Interviewer: A tryptophan sits on a loop at this binding site, among several helices. Which protein does it belong to?

Designer: A NadR/Ttd14 AAA domain-containing protein from Cronobacter, our target. The binder is a nanobody, numbered sequentially along its chain. Every structure and every change in binding here is computed, not measured.

Interviewer: The target sequence is: MTSTARKIVITGGPGGGKSTLLHILARAGWNTSPETGRAIIQEQMRTGGVALPWEDKAAFAALMFSREKHAWHAADAIDNVVFFDRGIPDIVGYLTLCELSVPEALHQAAMRLRYASTVFIAPPWEAIFTQDAERRQTFDEAVRTFEVMKRVYTRYGYQLAELPFTTPQARADWILAQTALIRPRQ

The starting nanobody is: QVQLVESGGGLVQAGGSLRLSCGASGTTLEDYTVGWYRQASGKQRELVASILDEDAINYADSVKGRFTISRDNAKNTVYLQMNSLKPEDTAVYYCKADLESFATVYTYWGQGTQVTVSS

Co-folded model of the target and the binder:
Amino acid sequence: MTSTARKIVITGGPGGGKSTLLHILARAGWNTSPETGRAIIQEQMRTGGVALPWEDKAAFAALMFSREKHAWHAADAIDNVVFFDRGIPDIVGYLTLCELSVPEALHQAAMRLRYASTVFIAPPWEAIFTQDAERRQTFDEAVRTFEVMKRVYTRYGYQLAELPFTTPQARADWILAQTALIRPRQ
Amino acid sequence: QVQLVESGGGLVQAGGSLRLSCGASGTTLEDYTVGWYRQASGKQRELVASILDEDAINYADSVKGRFTISRDNAKNTVYLQMNSLKPEDTAVYYCKADLESFATVYTYWGQGTQVTVSS
Repeated sequence: MTSTARKIVITGGPGGGKSTLLHILARAGWNTSPETGRAIIQEQMRTGGVALPWEDKAAFAALMFSREKHAWHAADAIDNVVFFDRGIPDIVGYLTLCELSVPEALHQAAMRLRYASTVFIAPPWEAIFTQDAERRQTFDEAVRTFEVMKRVYTRYGYQLAELPFTTPQARADWILAQTALIRPRQ
Repeated sequence: QVQLVESGGGLVQAGGSLRLSCGASGTTLEDYTVGWYRQASGKQRELVASILDEDAINYADSVKGRFTISRDNAKNTVYLQMNSLKPEDTAVYYCKADLESFATVYTYWGQGTQVTVSS
């Protein structure tokens, strides 16, 4: 399996079960690369920085890009699969959703720093969205995010595989089957 | 519907202390970044303190060492402990909660509570 084929992206809108799925894969012993946004907010708060999504969305996206590039290179050194909770193209999607321009450096990175050709996407799923009621996003925003991510990843030449509407464990088993992987033993 | 309600304001002599509370209904504050802002008469609203978690806290220079922000998730409440109060701290104090959900930001403000520090 090539280094590129070992970097597997899971994307989608909020409320579709993506974080639960990533958590299950991590508990099963798979390497994961976390979503960067909350960690950036924590760091900016500690340092008095202004790259917060309610203050400067473009600066926030630039920090997400910097961290995601680092995560991509770090995964390149891992001689096993890494499941990414979003990828570099998600940052293009973020800026698109914010109606902000996409910097040329970000576009070039999305073209050059490649992930596995099949990208998994969590479709909006109204039933589990309402069970996750502590999220304060409307379902329509989740649908819009899903559609934008689909369009962005397709533009960069990826094939999208929608996660089935099933239990989180069955979703994890399904991804592993689609990628012909064997669960790590502890 | 989300509501933030401030309490604990009042009149206090210089050098005294007050504890402000920001309680929420219609949401849980645990994932929010919560900030205290103040607006003195004739001045712009300014950040006093903000908290995401115990490791992500910010203070304005003018209050460092005197004010402490804290969060009690079990009570769904954020506190501002204000010690060594000065007349310059006199203002209406507002609670603000921000939540980011990828590209969407949700922001709520309280109605404010008056703090008056007499000389």

So that tryptophan is the target's W54. Take F102Y, in the nanobody's CDR3: keep or toss?

Designer: Toss; predicted binding worsens sharply. F102 lies against the target's R86, Y94, L97, T145 and M149, whereas the mutant cannot be placed with confidence. Tyrosine adds only a hydroxyl, so this largely nonpolar pocket may lack room or a hydrogen-bond partner for it.

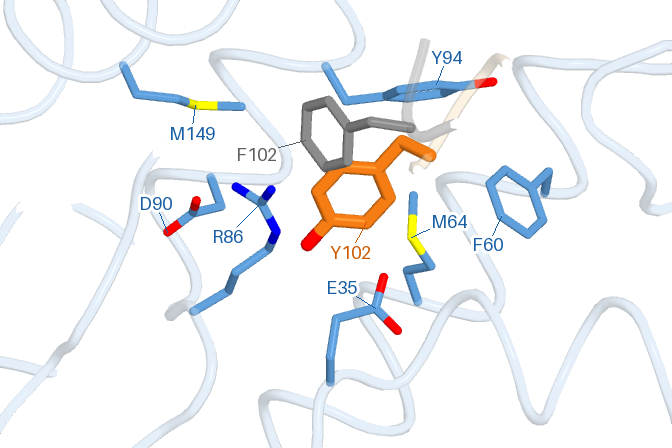
F102Y near target F60, R86, Y94 and M149, with the old side chain gray, the new one orange and target residues blue. Here and below, any dashes link polar atoms that lie close in one sampled model; the text counts only contacts that most of the models share.

Interviewer: Would A56L, in CDR2, bind less well than the parent sequence?

Designer: Yes, far less well, by prediction. The alanine touches Q42 and M45 on a target helix, and with leucine no reliable complex emerges. I infer that a methyl group fits there and a longer, branched chain crowds the helix.

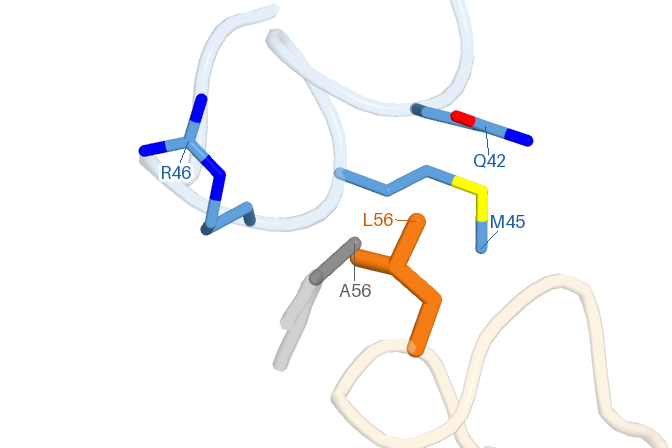
A56L beside target Q42, M45 and R46.

Interviewer: Is A103P, in CDR3, a stronger or weaker binder?

Designer: Stronger in the model, so it becomes the parent sequence. Proline retains alanine's contacts with the target's Y94 and L97 and adds T145. Its neighbors adjust: E100 reaches target F60, and F102 trades target L97 and T145 for M64. The ring probably offers compact nonpolar surface while holding the loop in a suitable shape.

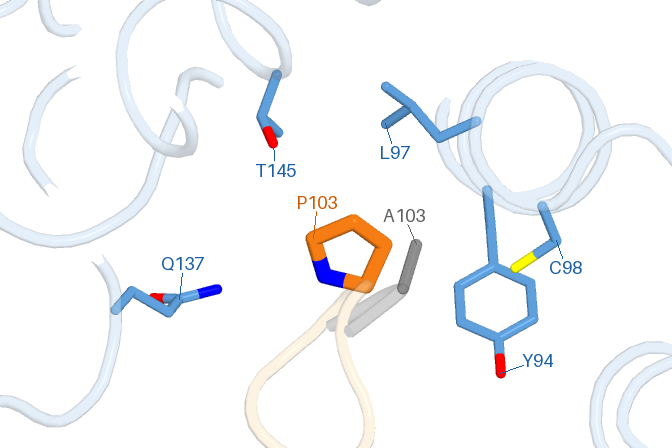
A103P with target Y94, L97 and T145.

Interviewer: D98N, also in CDR3: keep or toss?

Designer: Either. Predicted binding is about the same, and the parent sequence keeps D98. Aspartate and asparagine have similar shapes and both rest against the target's W54, so the negative charge seems to matter little.

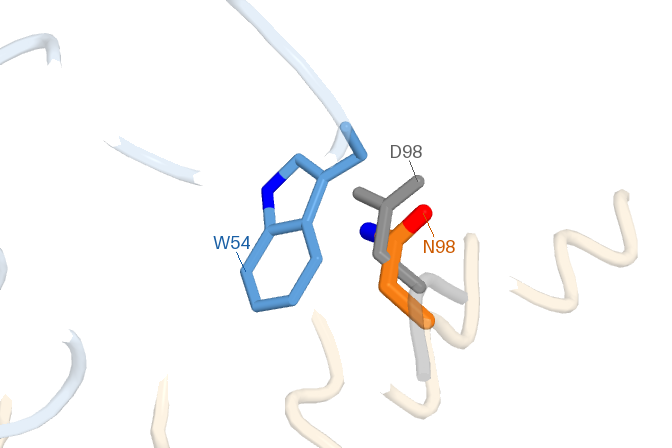
D98N next to target W54.

Interviewer: Would P103V bind less well than the parent sequence?

Designer: Yes, the model has it much worse. Valine still meets the target's Y94 and L97 but loses T145, which F102 picks up. F102 also leaves target M64 and D90, and E100 leaves F60. Valine is nonpolar too, so the likely problem is its branched shape or the loss of proline's backbone restraint.

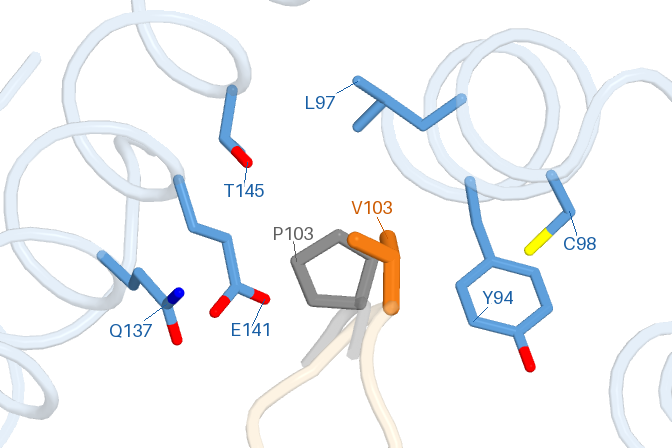
P103V among target Y94, L97, E141 and T145.

Interviewer: What about T33V in CDR1, stronger or weaker?

Designer: Predicted stronger, and the edit joins A103P in the parent sequence. Both side chains touch the target's M45 and W54, and the nanobody's L52 actually loses its contact with target Q42. The gain presumably comes from chemistry: valine replaces a hydroxyl with a methyl at nearly the same size, which suits two nonpolar neighbors.

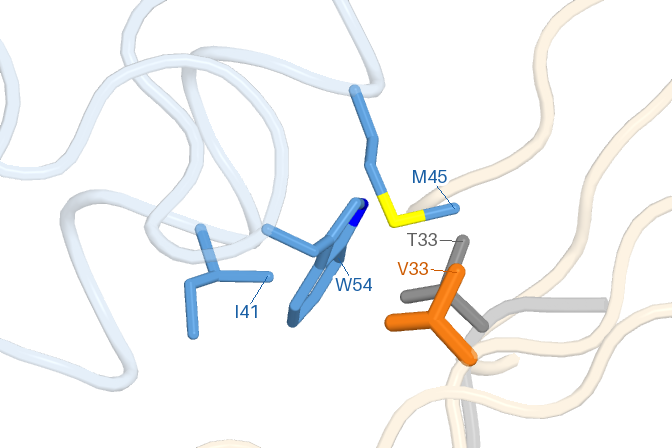
T33V with target I41, M45 and W54.

Interviewer: P103I: keep or toss?

Designer: Toss; computed binding falls steeply. Proline nestles against the target's Y94, L97 and T145, while the isoleucine mutant has no dependable placement. Like valine, it branches close to the backbone and lacks the ring, which may be why it fails too.

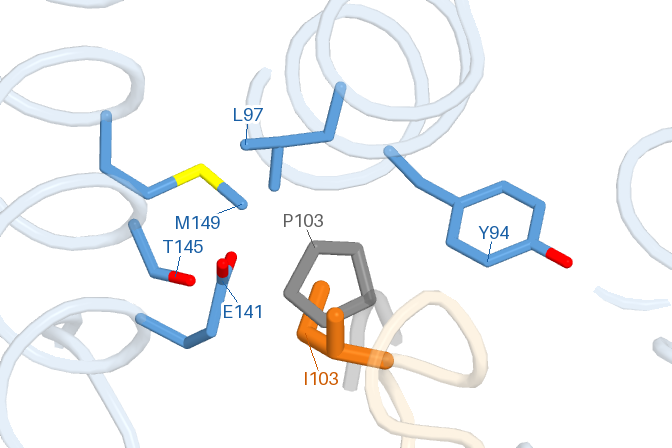
P103I near target Y94, L97 and T145.

Interviewer: Would P103E together with T107I, both in CDR3, bind less well?

Designer: Yes, it is predicted to be far worse. In the parent sequence, P103 has its usual partners and T107 only grazes the target's W54. The mutant's position is too uncertain to read contacts from. A charge beside target Y94 and L97 looks unfavorable, but I can't divide the blame between the edits.

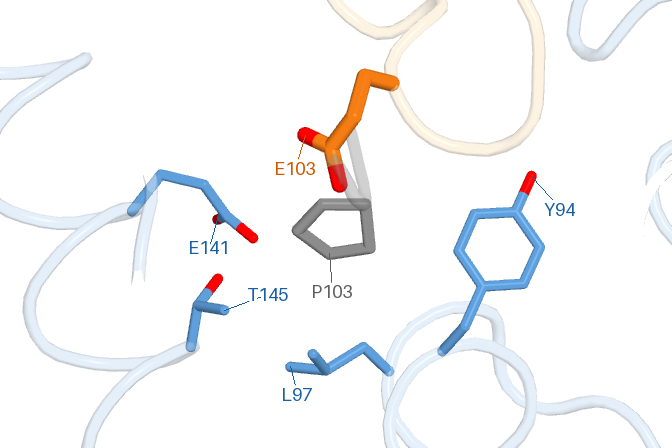
P103E near target Y94, L97, E141 and T145, with the mutant laid onto the parent sequence's pose.

Interviewer: Is P103M stronger or weaker than the parent sequence?

Designer: Much weaker, the model says. Methionine holds on to the target's L97 and T145 but gives up Y94, and F102 loses target M64. Even a flexible, unbranched nonpolar chain fares badly, which suggests this position needs compactness, with rigidity as a bonus.

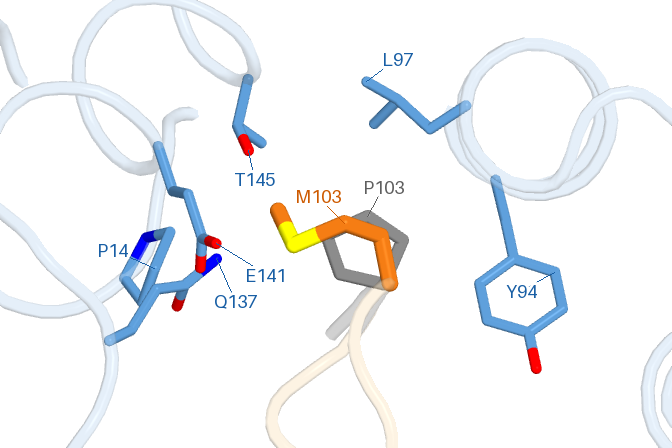
P103M with target Y94, L97 and T145.

Interviewer: T107K on its own: keep or toss?

Designer: Toss; predicted binding is far worse. Threonine just brushes the target's W54, but lysine puts a positive charge near the target's K57. The nanobody shifts, and its T104 loses target E141. Repulsion is the likely cause, so even a position at the rim can matter.

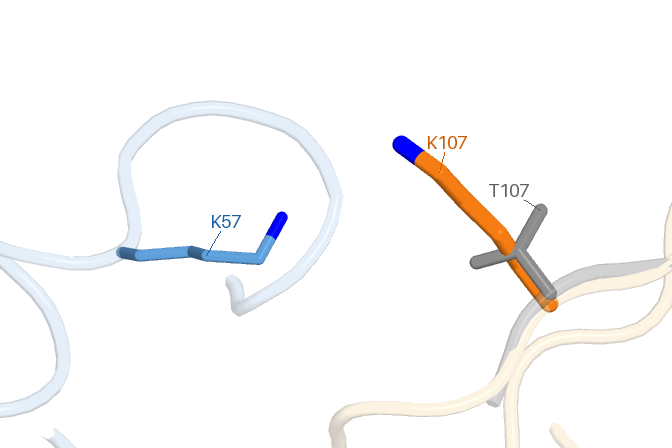
T107K and target K57, with the old binder laid onto the new pose.

Interviewer: Would V33I bind less well than the parent sequence?

Designer: Yes, by a wide computed margin. Valine sits against the target's M45 and W54, and with isoleucine the model finds no convincing arrangement. The difference is a single carbon, so the space seems sized for threonine or valine and nothing larger.

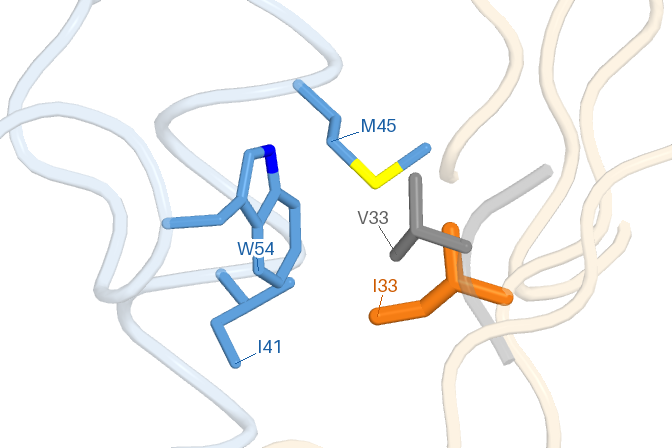
V33I beside target I41, M45 and W54.

Interviewer: D53P, in the nanobody's CDR2: stronger or weaker?

Designer: Predicted to be far weaker. The aspartate hydrogen-bonds to the target's Q42, and the mutant has no trustworthy bound structure. Proline's side chain cannot make that bond, and its ring may also distort CDR2.

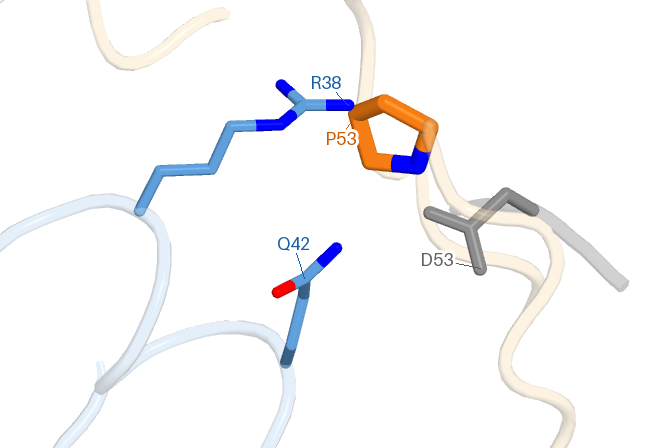
D53P near target R38 and Q42, with the mutant laid onto the parent sequence's pose.

Interviewer: V33L with F102L: keep or toss?

Designer: Toss; the predicted loss is large. In the parent sequence, V33 meets the target's M45 and W54, while F102 lies among M64, R86, D90, Y94 and M149. Neither leucine can be located reliably. One may crowd its site and the other may fill its pocket poorly, but this mutant doesn't separate them.

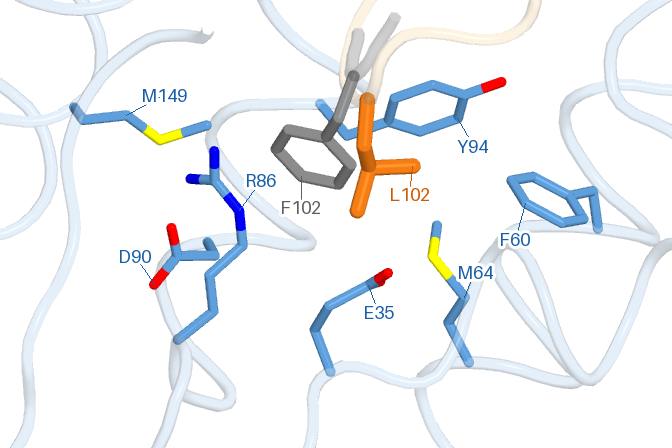
F102L with target M64, R86, D90, Y94 and M149.

Interviewer: Would F102L with T104H, also in CDR3, bind less well?

Designer: Yes, far less well in the model, and the nanobody settles differently. L102 leaves the phenylalanine's pocket for the target's P14 and T145. T104's hydrogen bond to target E141 disappears, with histidine lying against target P53 and K57 instead. P103 loses target L97 and T145, and E100 loses target P53. New contacts, such as the nanobody's L99 with target P14, apparently don't compensate. Either edit could be responsible.

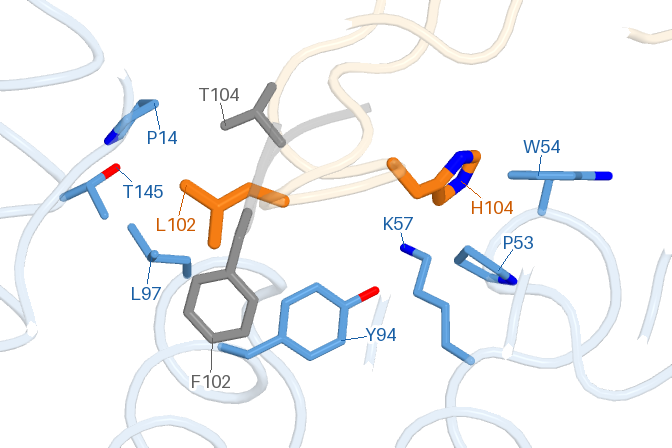
F102L and T104H with target P14, P53, K57 and T145.

Interviewer: Is E100W with S101R, both in CDR3, stronger or weaker?

Designer: Predicted stronger, so both edits are carried forward. Glutamate touches the target's P53, whereas tryptophan reaches G37, I41, P53, F60, M64 and Y94. Position 101 stays marginal, with serine skimming target P14 and arginine skimming T138. Elsewhere, L52 regains target Q42, D55 makes a backbone hydrogen bond to target R46, and F102 exchanges target M64 for T145. A large aromatic ring filling a nonpolar hollow is the plausible explanation, though neither edit appears alone to confirm it.

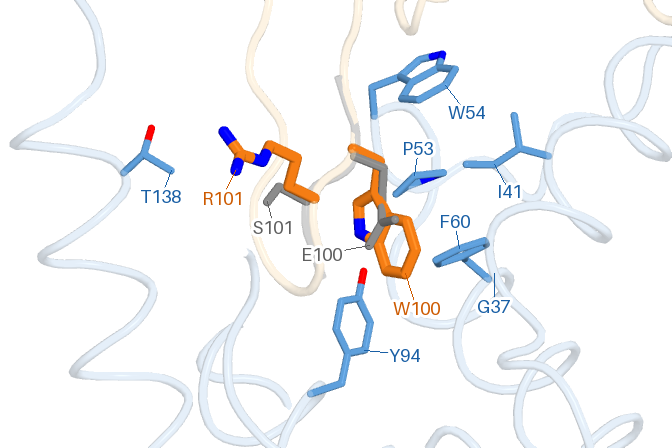
E100W and S101R with target G37, I41, P53, F60, Y94 and T138.

Interviewer: Which design comes out best overall?

Designer: That one, carrying T33V, E100W, S101R and A103P. Its interface is confidently modelled, and its predicted binding is far better than the starting nanobody's.

Its sequence is: QVQLVESGGGLVQAGGSLRLSCGASGTTLEDYVVGWYRQASGKQRELVASILDEDAINYADSVKGRFTISRDNAKNTVYLQMNSLKPEDTAVYYCKADLWRFPTVYTYWGQGTQVTVSS

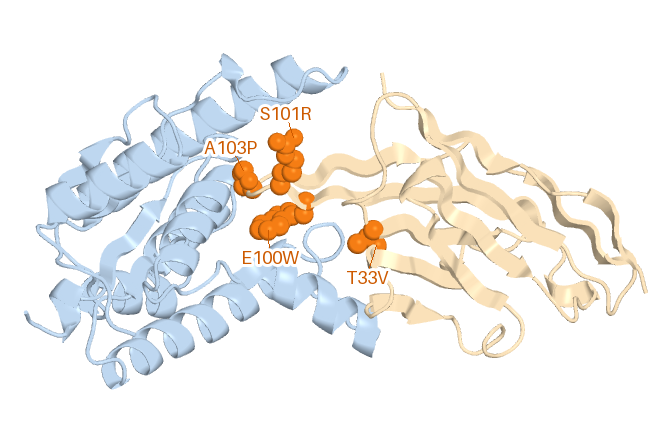
The whole final complex, with the target pale blue, the binder pale orange and side chains that differ from the start as orange spheres.

Interviewer: So what does this target want from a binder?

Designer: The predictions favor closely fitted nonpolar side chains, mostly from CDR3. That means phenylalanine at 102, in the pocket by the target's R86, Y94 and M149, and a compact proline at 103, against Y94, L97 and T145. They also favor tryptophan at 100, by target I41, F60 and M64, at least when paired with R101. The target's W54 is covered by a valine at 33, by V105 and by position 98, where aspartate and asparagine serve about equally.

Polar contacts surround that core in the final model. The nanobody's D53 forms a salt bridge with target R38 and a hydrogen bond with Q42, and D55 has its backbone bond to target R46. Y106 and Y108 hydrogen-bond to target E141 and E134 respectively, though no mutant probes those two.

Interviewer: And what should a binder avoid?

Designer: The predictions disfavor extra bulk at 33 and 56, a hydroxyl on the ring at 102, branched or long side chains at 103, proline at 53, and a positive charge at 107 near the target's K57. Leucine at 102 also fares badly, though only ever alongside another edit. Added nonpolar bulk seems to help only where the target has room for it.